# Reshaping a minibinder for a Flavobacteriales monooxygenase

A tryptophan, the bulkiest of side chains, sits on a helix of our target, an antibiotic biosynthesis monooxygenase from Flavobacteriales. Its prospective partner is a 77-residue minibinder.

Target: MIVQTPSPPYYAVIFSSVRTEVSDDYIETDDHLMNIAKDIDGFYGMESARNELGIAVSYWRDLEAIDQWRHNADHGRAKVRAREEWYAAYKIRICKVEEDRGFVK

Starting binder: DEITRVNIEPEGGRFVVLGFNKDDEIVLRVYFDDDEEDPEESLRKLIRYFKKRGKSKKAIDLLIDAFFLLFYFLLNN

Computed backbone of the complex, before any changes:
């Protein structure tokens, strides 16, 4: 299913990446997706797909929404930490969508 | 069914993670809350959930990509 957006203009953040071979070994814990009914202002959703190259795209109302989200991590105690071992390469592009066109069977 | 695509979408003050198979059918639907103080813990919980449901490494990688874009891409600052 394709993420729905309002009519242009809006913004897309494009993340292209190549993974390393690092295995994920996170420890299992049950839990509560408790709490924190928190909406990201101006975020419309995101899509991702991958083979050898991974491409993920998030959709946003405006640059202010992107910047506000970006700075939310700075106001929290937790620093967003690079998982340097996950990616061999990546690039992020912030793009204005001036026009879109869709089709659903 | 194997997940080939992942979306994260806002819904009712939460996020929903949607996993789709090759036929564009939803085969996984999981809600999580944004935890600004520890997004790595949220990701760990989701990865654990995917593993419990028998999801492949590819599906987990798709989740990590989406999470990295959503929570970690600020590392360029």
């Amino acid at each position: 299913m394709i993420v729905q957006t309002p009519s242009p203009p809006y913004y897309a953040v494009i993340f292209s990446s190549v993974r390393t071979e690092v295995s994920d070994d996170y420890i299992e814990t049950d839990d509560h997706l408790m709490n924190i009914a928190k909406d990201i202002d101006g975020f419309y959703g995101m899509e991702s797909a991958r083979n050898e190259l991974g491409i993920a795209v998030s959709y946003w109302r405006d640059l202010e929404a992107i910047d506000q989200w970006r700075h939310n991590a700075d106001h929290g105690r937790a620093k967003v930490r690079a998982r340097e071992e996950w990616y061999a390469a990546y690039k992020i592009r912030i793009c204005k969508v001036e026009e879109d066109r869709g089709f659903v069977k | 069914d194997e997940i080939t695509r992942v979306n994260i979408e806002p819904e009712g003050g939460r996020f929903v993670v949607l996993g789709f198979n090759k036929d564009d059918e939803i085969v996984l639907r999981v809600y999580f809350d944004d935890d600004e103080e520890d997004p790595e813990e949220s990701l760990r919980k989701l990865i654990r959930y995917f593993k419990k449901r028998g999801k492949s490494k590819k599906a987990i990688d798709l989740l990590i990509d989406a999470f990295f874009l959503l929570f970690y891409f600020l590392l360029n600052n």

Every structure and binding verdict here is computed, and none is measured. Each mutant is built on the template, the best design so far, and compared with it. The first template is the starting binder, which the modelling cannot place on the target with confidence.

1. Q: How does Asn7Tyr + Leu18Phe affect binding to the target? A: Unfavourably: predicted binding suffers. The replacements put aromatic rings on the binder's first and second strands. Neither design docks convincingly, so contacts cannot explain the loss.

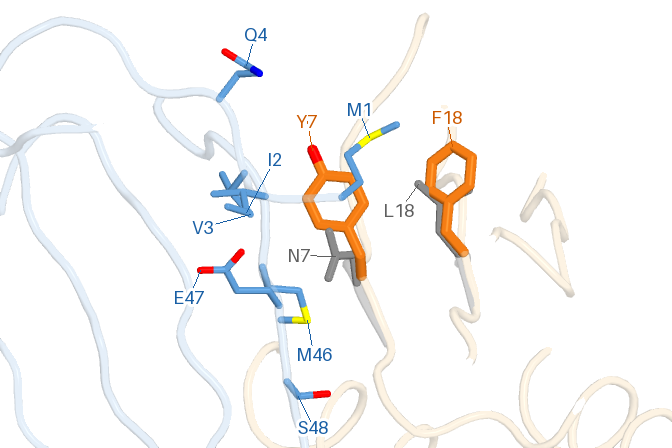
Asn7Tyr + Leu18Phe near target Met1, Val3 and Glu47, with old side chains gray, new ones orange and target residues blue. Dashes in these pictures mark polar contacts in a single prediction; the discussion ignores those that don't recur across predictions.

2. Q: Does Arg44His + Phe68Tyr make a better or a worse binder? A: Neither; it is predicted to stay comparable. The binder's first helix gives up a positive charge and its second gains a hydroxyl, but the placement remains uncertain.

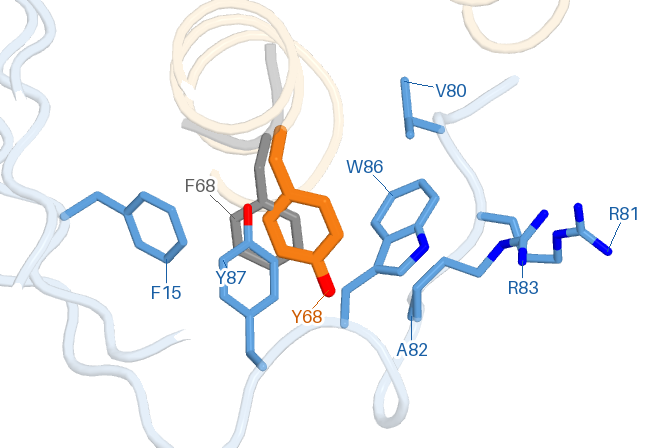
Phe68Tyr with target Phe15, Arg83, Trp86 and Tyr87.

3. Q: What happens to binding with Asp33Pro + Lys55Met + Leu75Phe? A: Predicted binding stays put. Two loop charges disappear and the second helix gains a ring, still without a reliable binding mode.

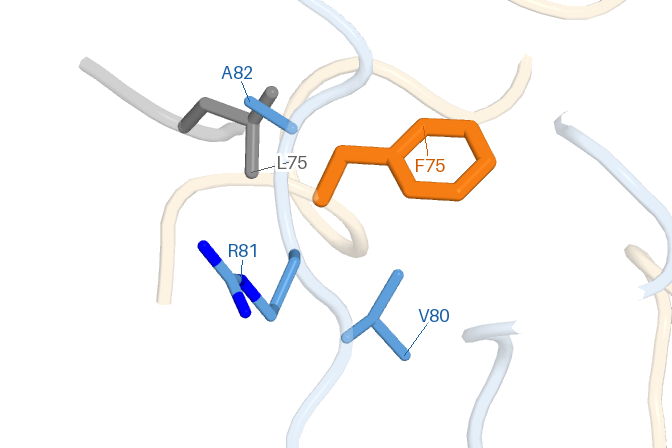
Leu75Phe with target Val80, Arg81 and Ala82, the old binder overlaid on the new pose.

4. Q: Does Asp33Glu + Arg44Met + Leu70Gly enhance affinity over the template? A: No, computed affinity is diminished. A loop acid lengthens, the first helix loses a charge and the second loses a hydrophobic side chain. Glycine tends to destabilise helices, which may contribute, though there are no dependable contacts to consult.

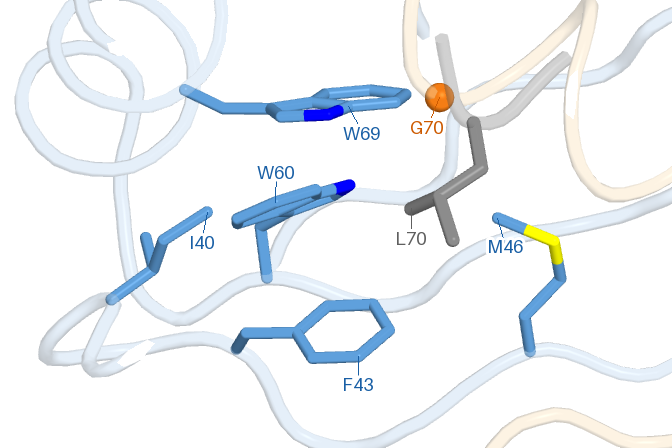
Leu70Gly with target Phe43, Met46 and Trp69.

5. Q: Does Asp65Trp + Phe68Leu + Phe73Met make this a weaker binder? A: Yes, weaker in the model. The second helix exchanges an acid for a bulky ring and two rings for flexible chains. With docking unresolved, the cause is unclear.

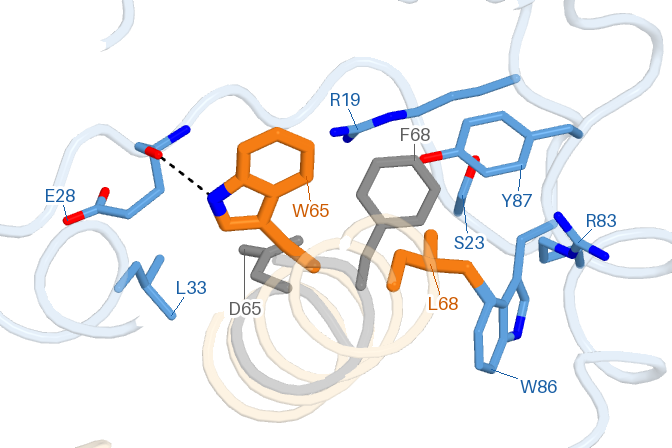
Asp65Trp + Phe68Leu with target Arg19, Trp86 and Tyr87, the old binder overlaid on the new pose.

6. Q: Does Ile8Tyr + Asp33Leu + Phe73Tyr hurt binding? A: No, predicted binding is essentially unchanged. Tyrosines enter the first strand and second helix, and a loop turns greasier, yet the binder finds no definite seat.

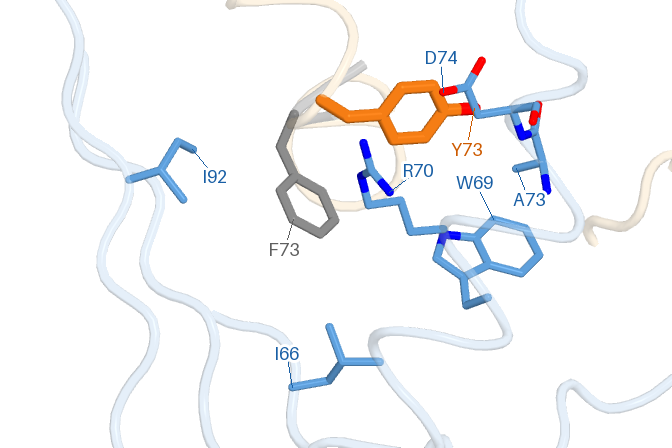
Phe73Tyr with target Trp69, Arg70 and Ile92.

7. Q: What is the effect of Val6Ile + Glu40Phe? A: Favourable: predicted binding improves, and this becomes the template. A credible pose emerges, with Ile6 on the binder's first strand hydrogen-bonding backbone to backbone with target Ser48. Phe40, on the first helix, has no consistent partner. Isoleucine suits strands and may support this pairing, while losing Glu40 may ease repulsion from the target's acids. Their contributions cannot be separated.

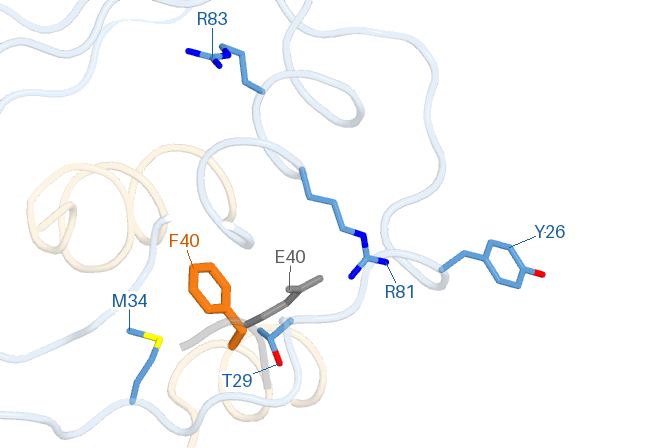
Glu40Phe with target Tyr26, Thr29 and Met34.

8. Q: Is the binder better or worse with Asp34Val + Asp35Ser + Asp38Ser? A: Far better, by prediction, and all three are carried forward. In this binder loop, Val34 rests on target Ile36 as the aspartate did. Position 35 moves from grazing Ile36 to lying against target Lys38. Position 38 gives up a hydrogen bond to target Thr29 and just brushes Asp31 and Met34. Some packing is lost elsewhere, so the gain plausibly comes from shedding negative charge near an acidic stretch of the target.

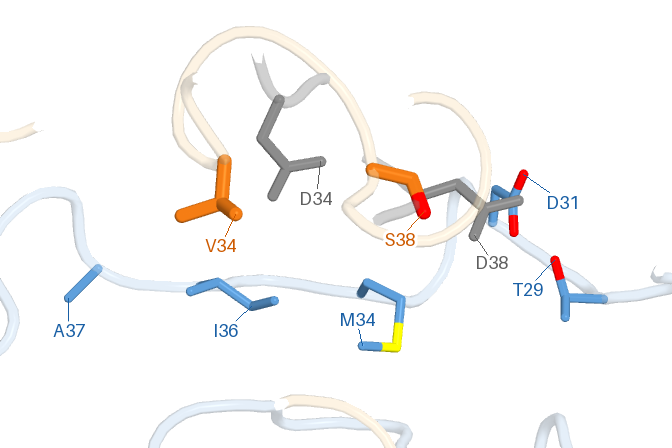
Asp38Ser + Asp34Val with target Thr29, Asp31, Met34 and Ile36.

9. Q: If Ser35Arg + Ile47Asp goes in, what happens to binding? A: Predicted binding decreases. The binder's Arg35 keeps the loop's contact with target Lys38, now pairing like charges. On the first helix, position 47 swaps a glancing touch on target Ile27 for one on Tyr26, bringing an acid toward the target's acidic loop. Either mismatch could matter.

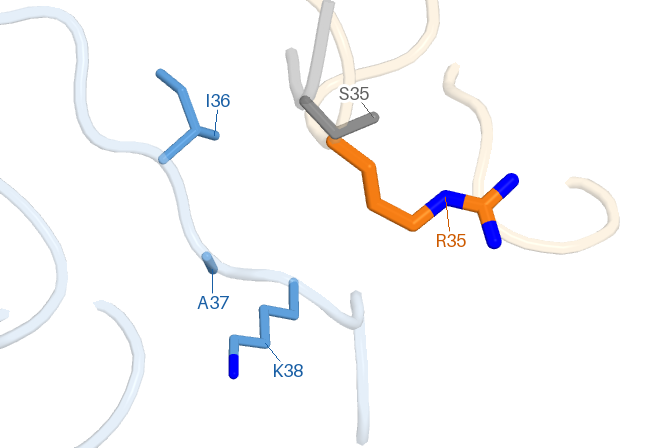
Ser35Arg with target Ile36, Ala37 and Lys38.

10. Q: Does Lys51Arg + Tyr72Leu + Leu75Tyr show enhanced affinity? A: No, modelled affinity is comparable. Arg51 preserves the first helix's salt bridge to target Asp25. On the second helix, Leu72 meets target Trp86, where tyrosine only skimmed Ala78 and Lys79. Tyr75 keeps target Trp69 and Asn72 but loses Ile36 and Ala73. Gains and losses may cancel.

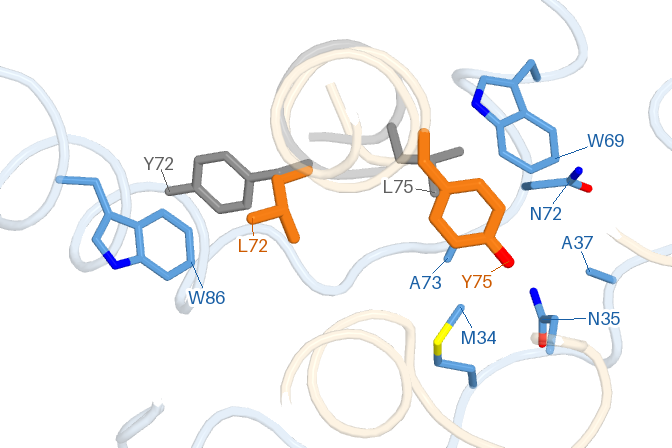
Leu75Tyr + Tyr72Leu with target Trp69, Asn72 and Trp86.

11. Q: Is the Asn7Glu + Glu41Lys + Asn76Phe mutant a weaker binder? A: Yes, far weaker in the prediction, and the pose shifts. On the binder's first strand, Asn7 hydrogen-bonds to the backbone of target Met1; Glu7 loses that bond and sits near the like-charged target Glu47. On the first helix, Lys41 turns repulsion from target Asp31 into a salt bridge, while tail position 76 moves from target Gly76 to Val80. Disruption at the strand may outweigh the new bridge.

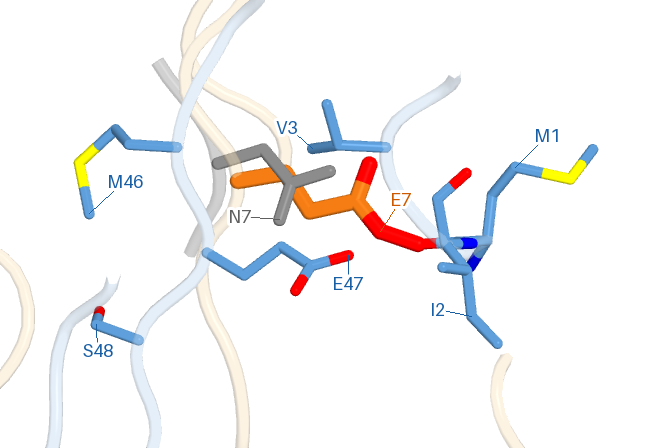
Asn7Glu with target Met1, Val3 and Glu47.

12. Q: Does Ala66Arg + Asn77Leu harm binding? A: Yes, predicted binding falls sharply, and the model can no longer place the binder. Ala66, on the second helix, nestles against target Met46 in the template, whereas the terminal Asn77 hardly reaches target Arg70. A long, charged arginine in alanine's small space is the likelier problem.

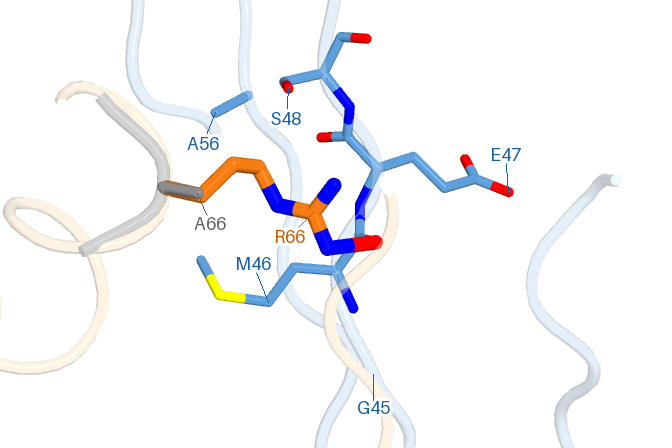
Ala66Arg with target Met46, Glu47 and Ser48.

13. Q: How does binding respond to Arg5Glu + Glu41Gln + Ala66Tyr? A: Very unfavourably, the model says. Glu5 on the first strand turns a faint contact into a hydrogen bond with target Met1's backbone, and Gln41 lies against target Asp31 without repulsion. Tyr66 reaches beyond alanine's packing to hydrogen-bond with target Met46 and Ser48. However, the binder's Ile6 loses its backbone bond to Ser48. The ring may wedge the strands apart, so new bonds can come at a cost.

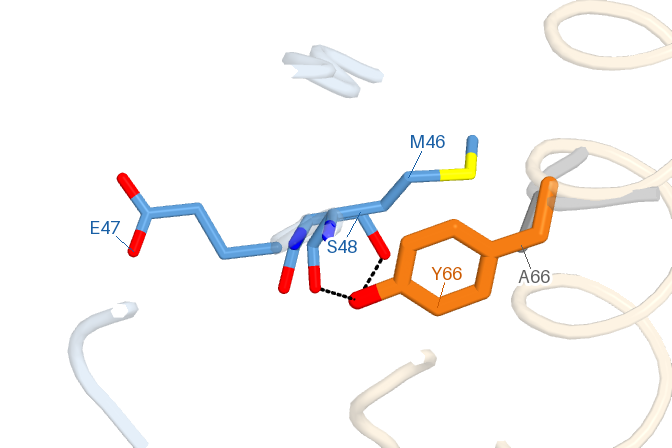
Ala66Tyr with target Met46, Glu47 and Ser48.

14. Q: Does Leu43Gln + Phe71Tyr + Leu75Gln give a better or a worse binder? A: A worse one, as computed. Position 43 on the first helix still touches target Ile27, and position 71 on the second still touches target Trp69, but both are now more polar. Gln75 abandons leucine's contacts with target Ile36, Trp69, Asn72 and Ala73. Poorer hydrophobic packing across these positions is a reasonable inference.

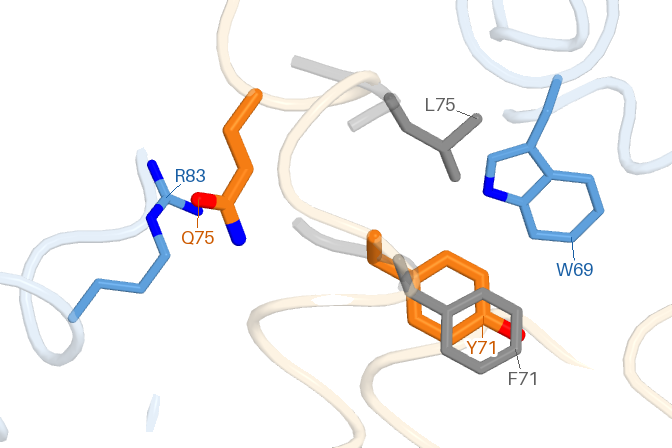
Leu75Gln + Phe71Tyr with target Trp69 and Arg83, the old binder overlaid on the new pose.

15. Q: What does Leu62Ile + Phe73Tyr + Leu75Tyr do to binding? A: Predicted binding increases, giving a new template. All three lie on the second helix. Ile62 retains leucine's packing on target Ala49 and Arg50, and adds packing and a backbone hydrogen bond with Ser48. Tyr73 leaves target Ile92, and Tyr75 trades its broad contacts for a light touch on target Lys79. Elsewhere, binder Phe15 gains target Trp69. Both tyrosines appear in earlier neutral mutants, which points toward Ile62 without isolating it.

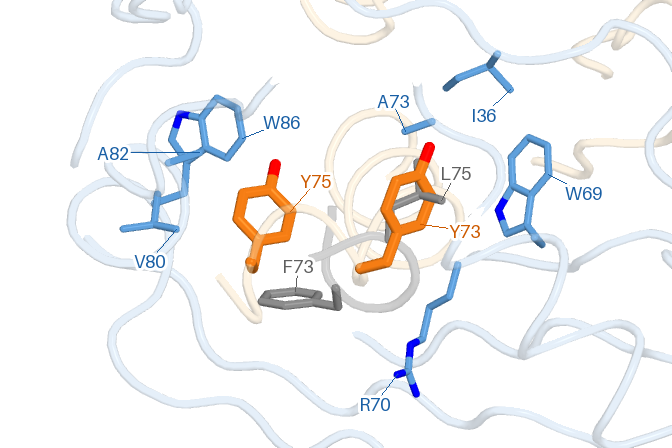
Leu75Tyr + Phe73Tyr with target Ile36, Trp69 and Val80, the old binder overlaid on the new pose.

16. Q: Does Val34Asp + Ser35Asp + Leu69Gln raise affinity above the template's? A: No, expected affinity is comparable. In the binder's loop, Asp34 lets go of target Ile36, while Asp35 upgrades its contact with target Lys38 to a salt bridge. On the second helix, Gln69 keeps leucine's packing on target Val13, Phe15 and Met46, and replaces packing on Ala56 and Val57 with hydrogen bonds to Ala56's backbone and Ser58. A polar group may be tolerable here because it finds partners.

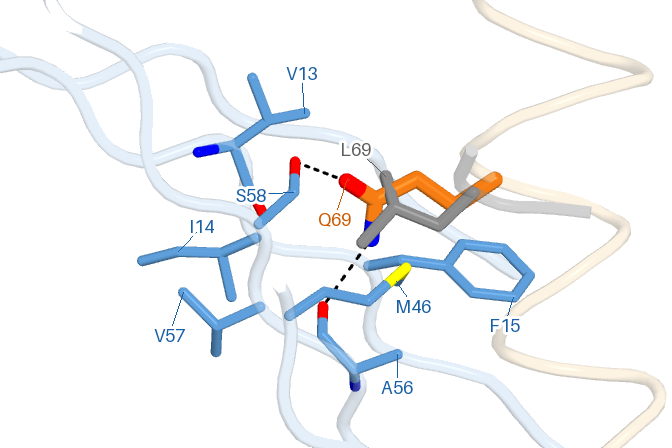
Leu69Gln with target Val13, Phe15, Ala56 and Ser58.

17. Q: Would Asn7Gln + Ile8Ala + Phe68Trp weaken this binder? A: Yes, greatly, by prediction. On the first strand, Gln7 touches target Val3 and Glu47 but forfeits the hydrogen bond to Met1. Ala8 keeps the backbone bond and packing with target Met46, though with less bulk. On the second helix, Trp68 retains target Phe15, Arg83 and Tyr87, but exchanges Tyr90 for Ala82 and Trp86. A looser strand, an oversized ring or both could be responsible.

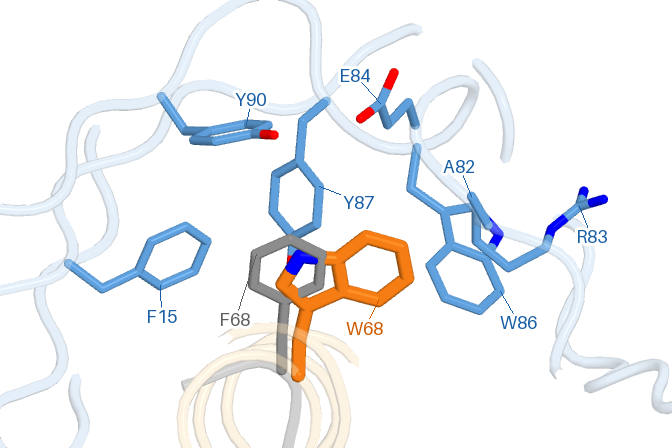
Phe68Trp with target Phe15, Arg83, Trp86, Tyr87 and Tyr90.

18. Q: Does Asn7Tyr + Asp65Tyr + Tyr72Ile hurt binding? A: Yes, predicted binding drops steeply, and no trustworthy pose survives. Besides the strand's Asn7 link to target Met1, the mutant removes Asp65 from the second helix. That acid packs on target Phe15, forms a salt bridge with Arg50 and hydrogen-bonds to Tyr87, and tyrosine cannot supply its charge. Binder Tyr72 has no lasting contact to lose, so the other two replacements are likelier causes.

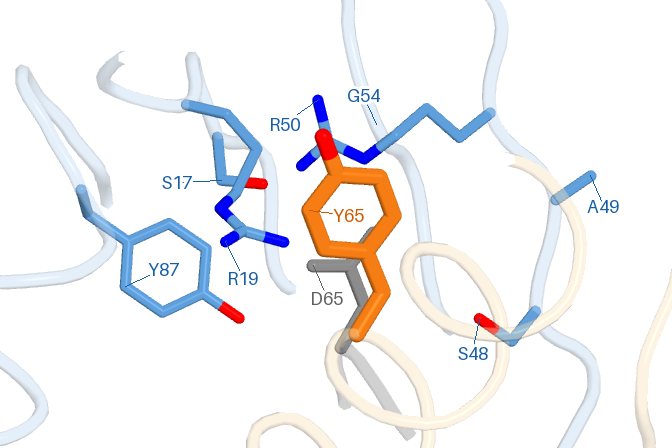
Asp65Tyr with target Arg19, Arg50 and Tyr87, the mutant overlaid on the template's pose.

19. Q: What is the effect of Ser35Asp + Leu70Phe on binding? A: Strongly unfavourable in the model. Loop position 35 stays against target Lys38. On the second helix, Phe70 keeps leucine's contacts with target Phe43, Met46 and Trp69 and reaches Ile40 and Trp60, but the binder's Phe15 loses Trp69. Since Ser35Asp is tolerated in mutant 16, the larger ring probably overfills this pocket.

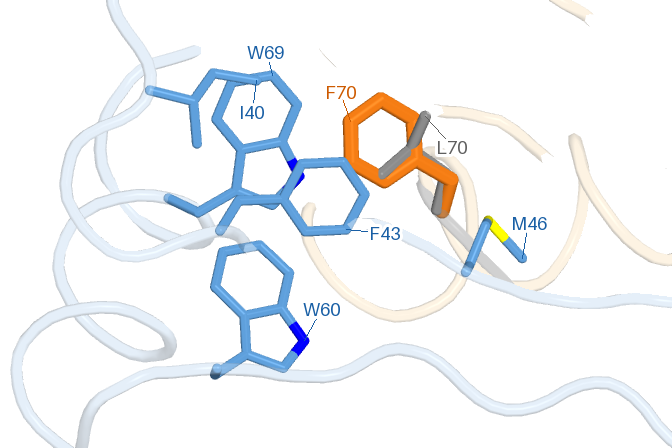
Leu70Phe with target Ile40, Phe43, Met46, Trp60 and Trp69.

The best design overall is mutant 15, which carries Val6Ile + Asp34Val + Asp35Ser + Asp38Ser + Glu40Phe + Leu62Ile + Phe73Tyr + Leu75Tyr. It is predicted to bind far better than the start, with a confidently modelled interface.

Final binder: DEITRINIEPEGGRFVVLGFNKDDEIVLRVYFDVSEESPFESLRKLIRYFKKRGKSKKAIDILIDAFFLLFYYLYNN

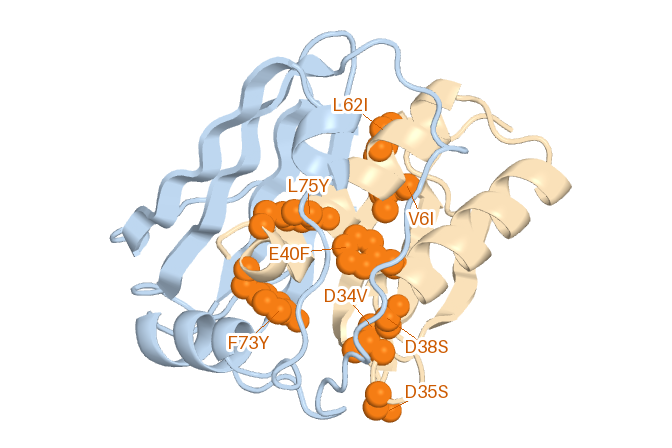
The final complex, with the target pale blue, the binder pale orange and side chains that differ from the start as orange spheres.

What does this target want? The predictions favor a binder strand paired with the target's own, with Ile6 and Ile8 making backbone bonds to target Ser48 and Met46. Binder Asn7 ties down target Met1, and every mutant replacing it fares worse, though always alongside other changes.

The binder's second helix carries most of the packing, and fit seems to matter more than bulk. The models favor isoleucine at 62 beside target Ser48 and Ala49, a small alanine at 66 against target Met46, and phenylalanine at 68 among target Phe15, Tyr87 and Tyr90. Binder Leu69 lies on the target's sheet, where a hydrogen-bonding glutamine also appears acceptable. Binder Leu70, Phe71 and the second strand's Phe15 gather around target Trp69.

For charge, the predictions favor binder acids at 61 and 65, facing target Arg19 and Arg50, and a basic residue at 51, facing target Asp24 or Asp25. They argue against a densely acidic binder loop near target Asp31, an acid beside target Glu47, larger side chains at binder positions 66 and 70, and any new contact that costs the strand pairing.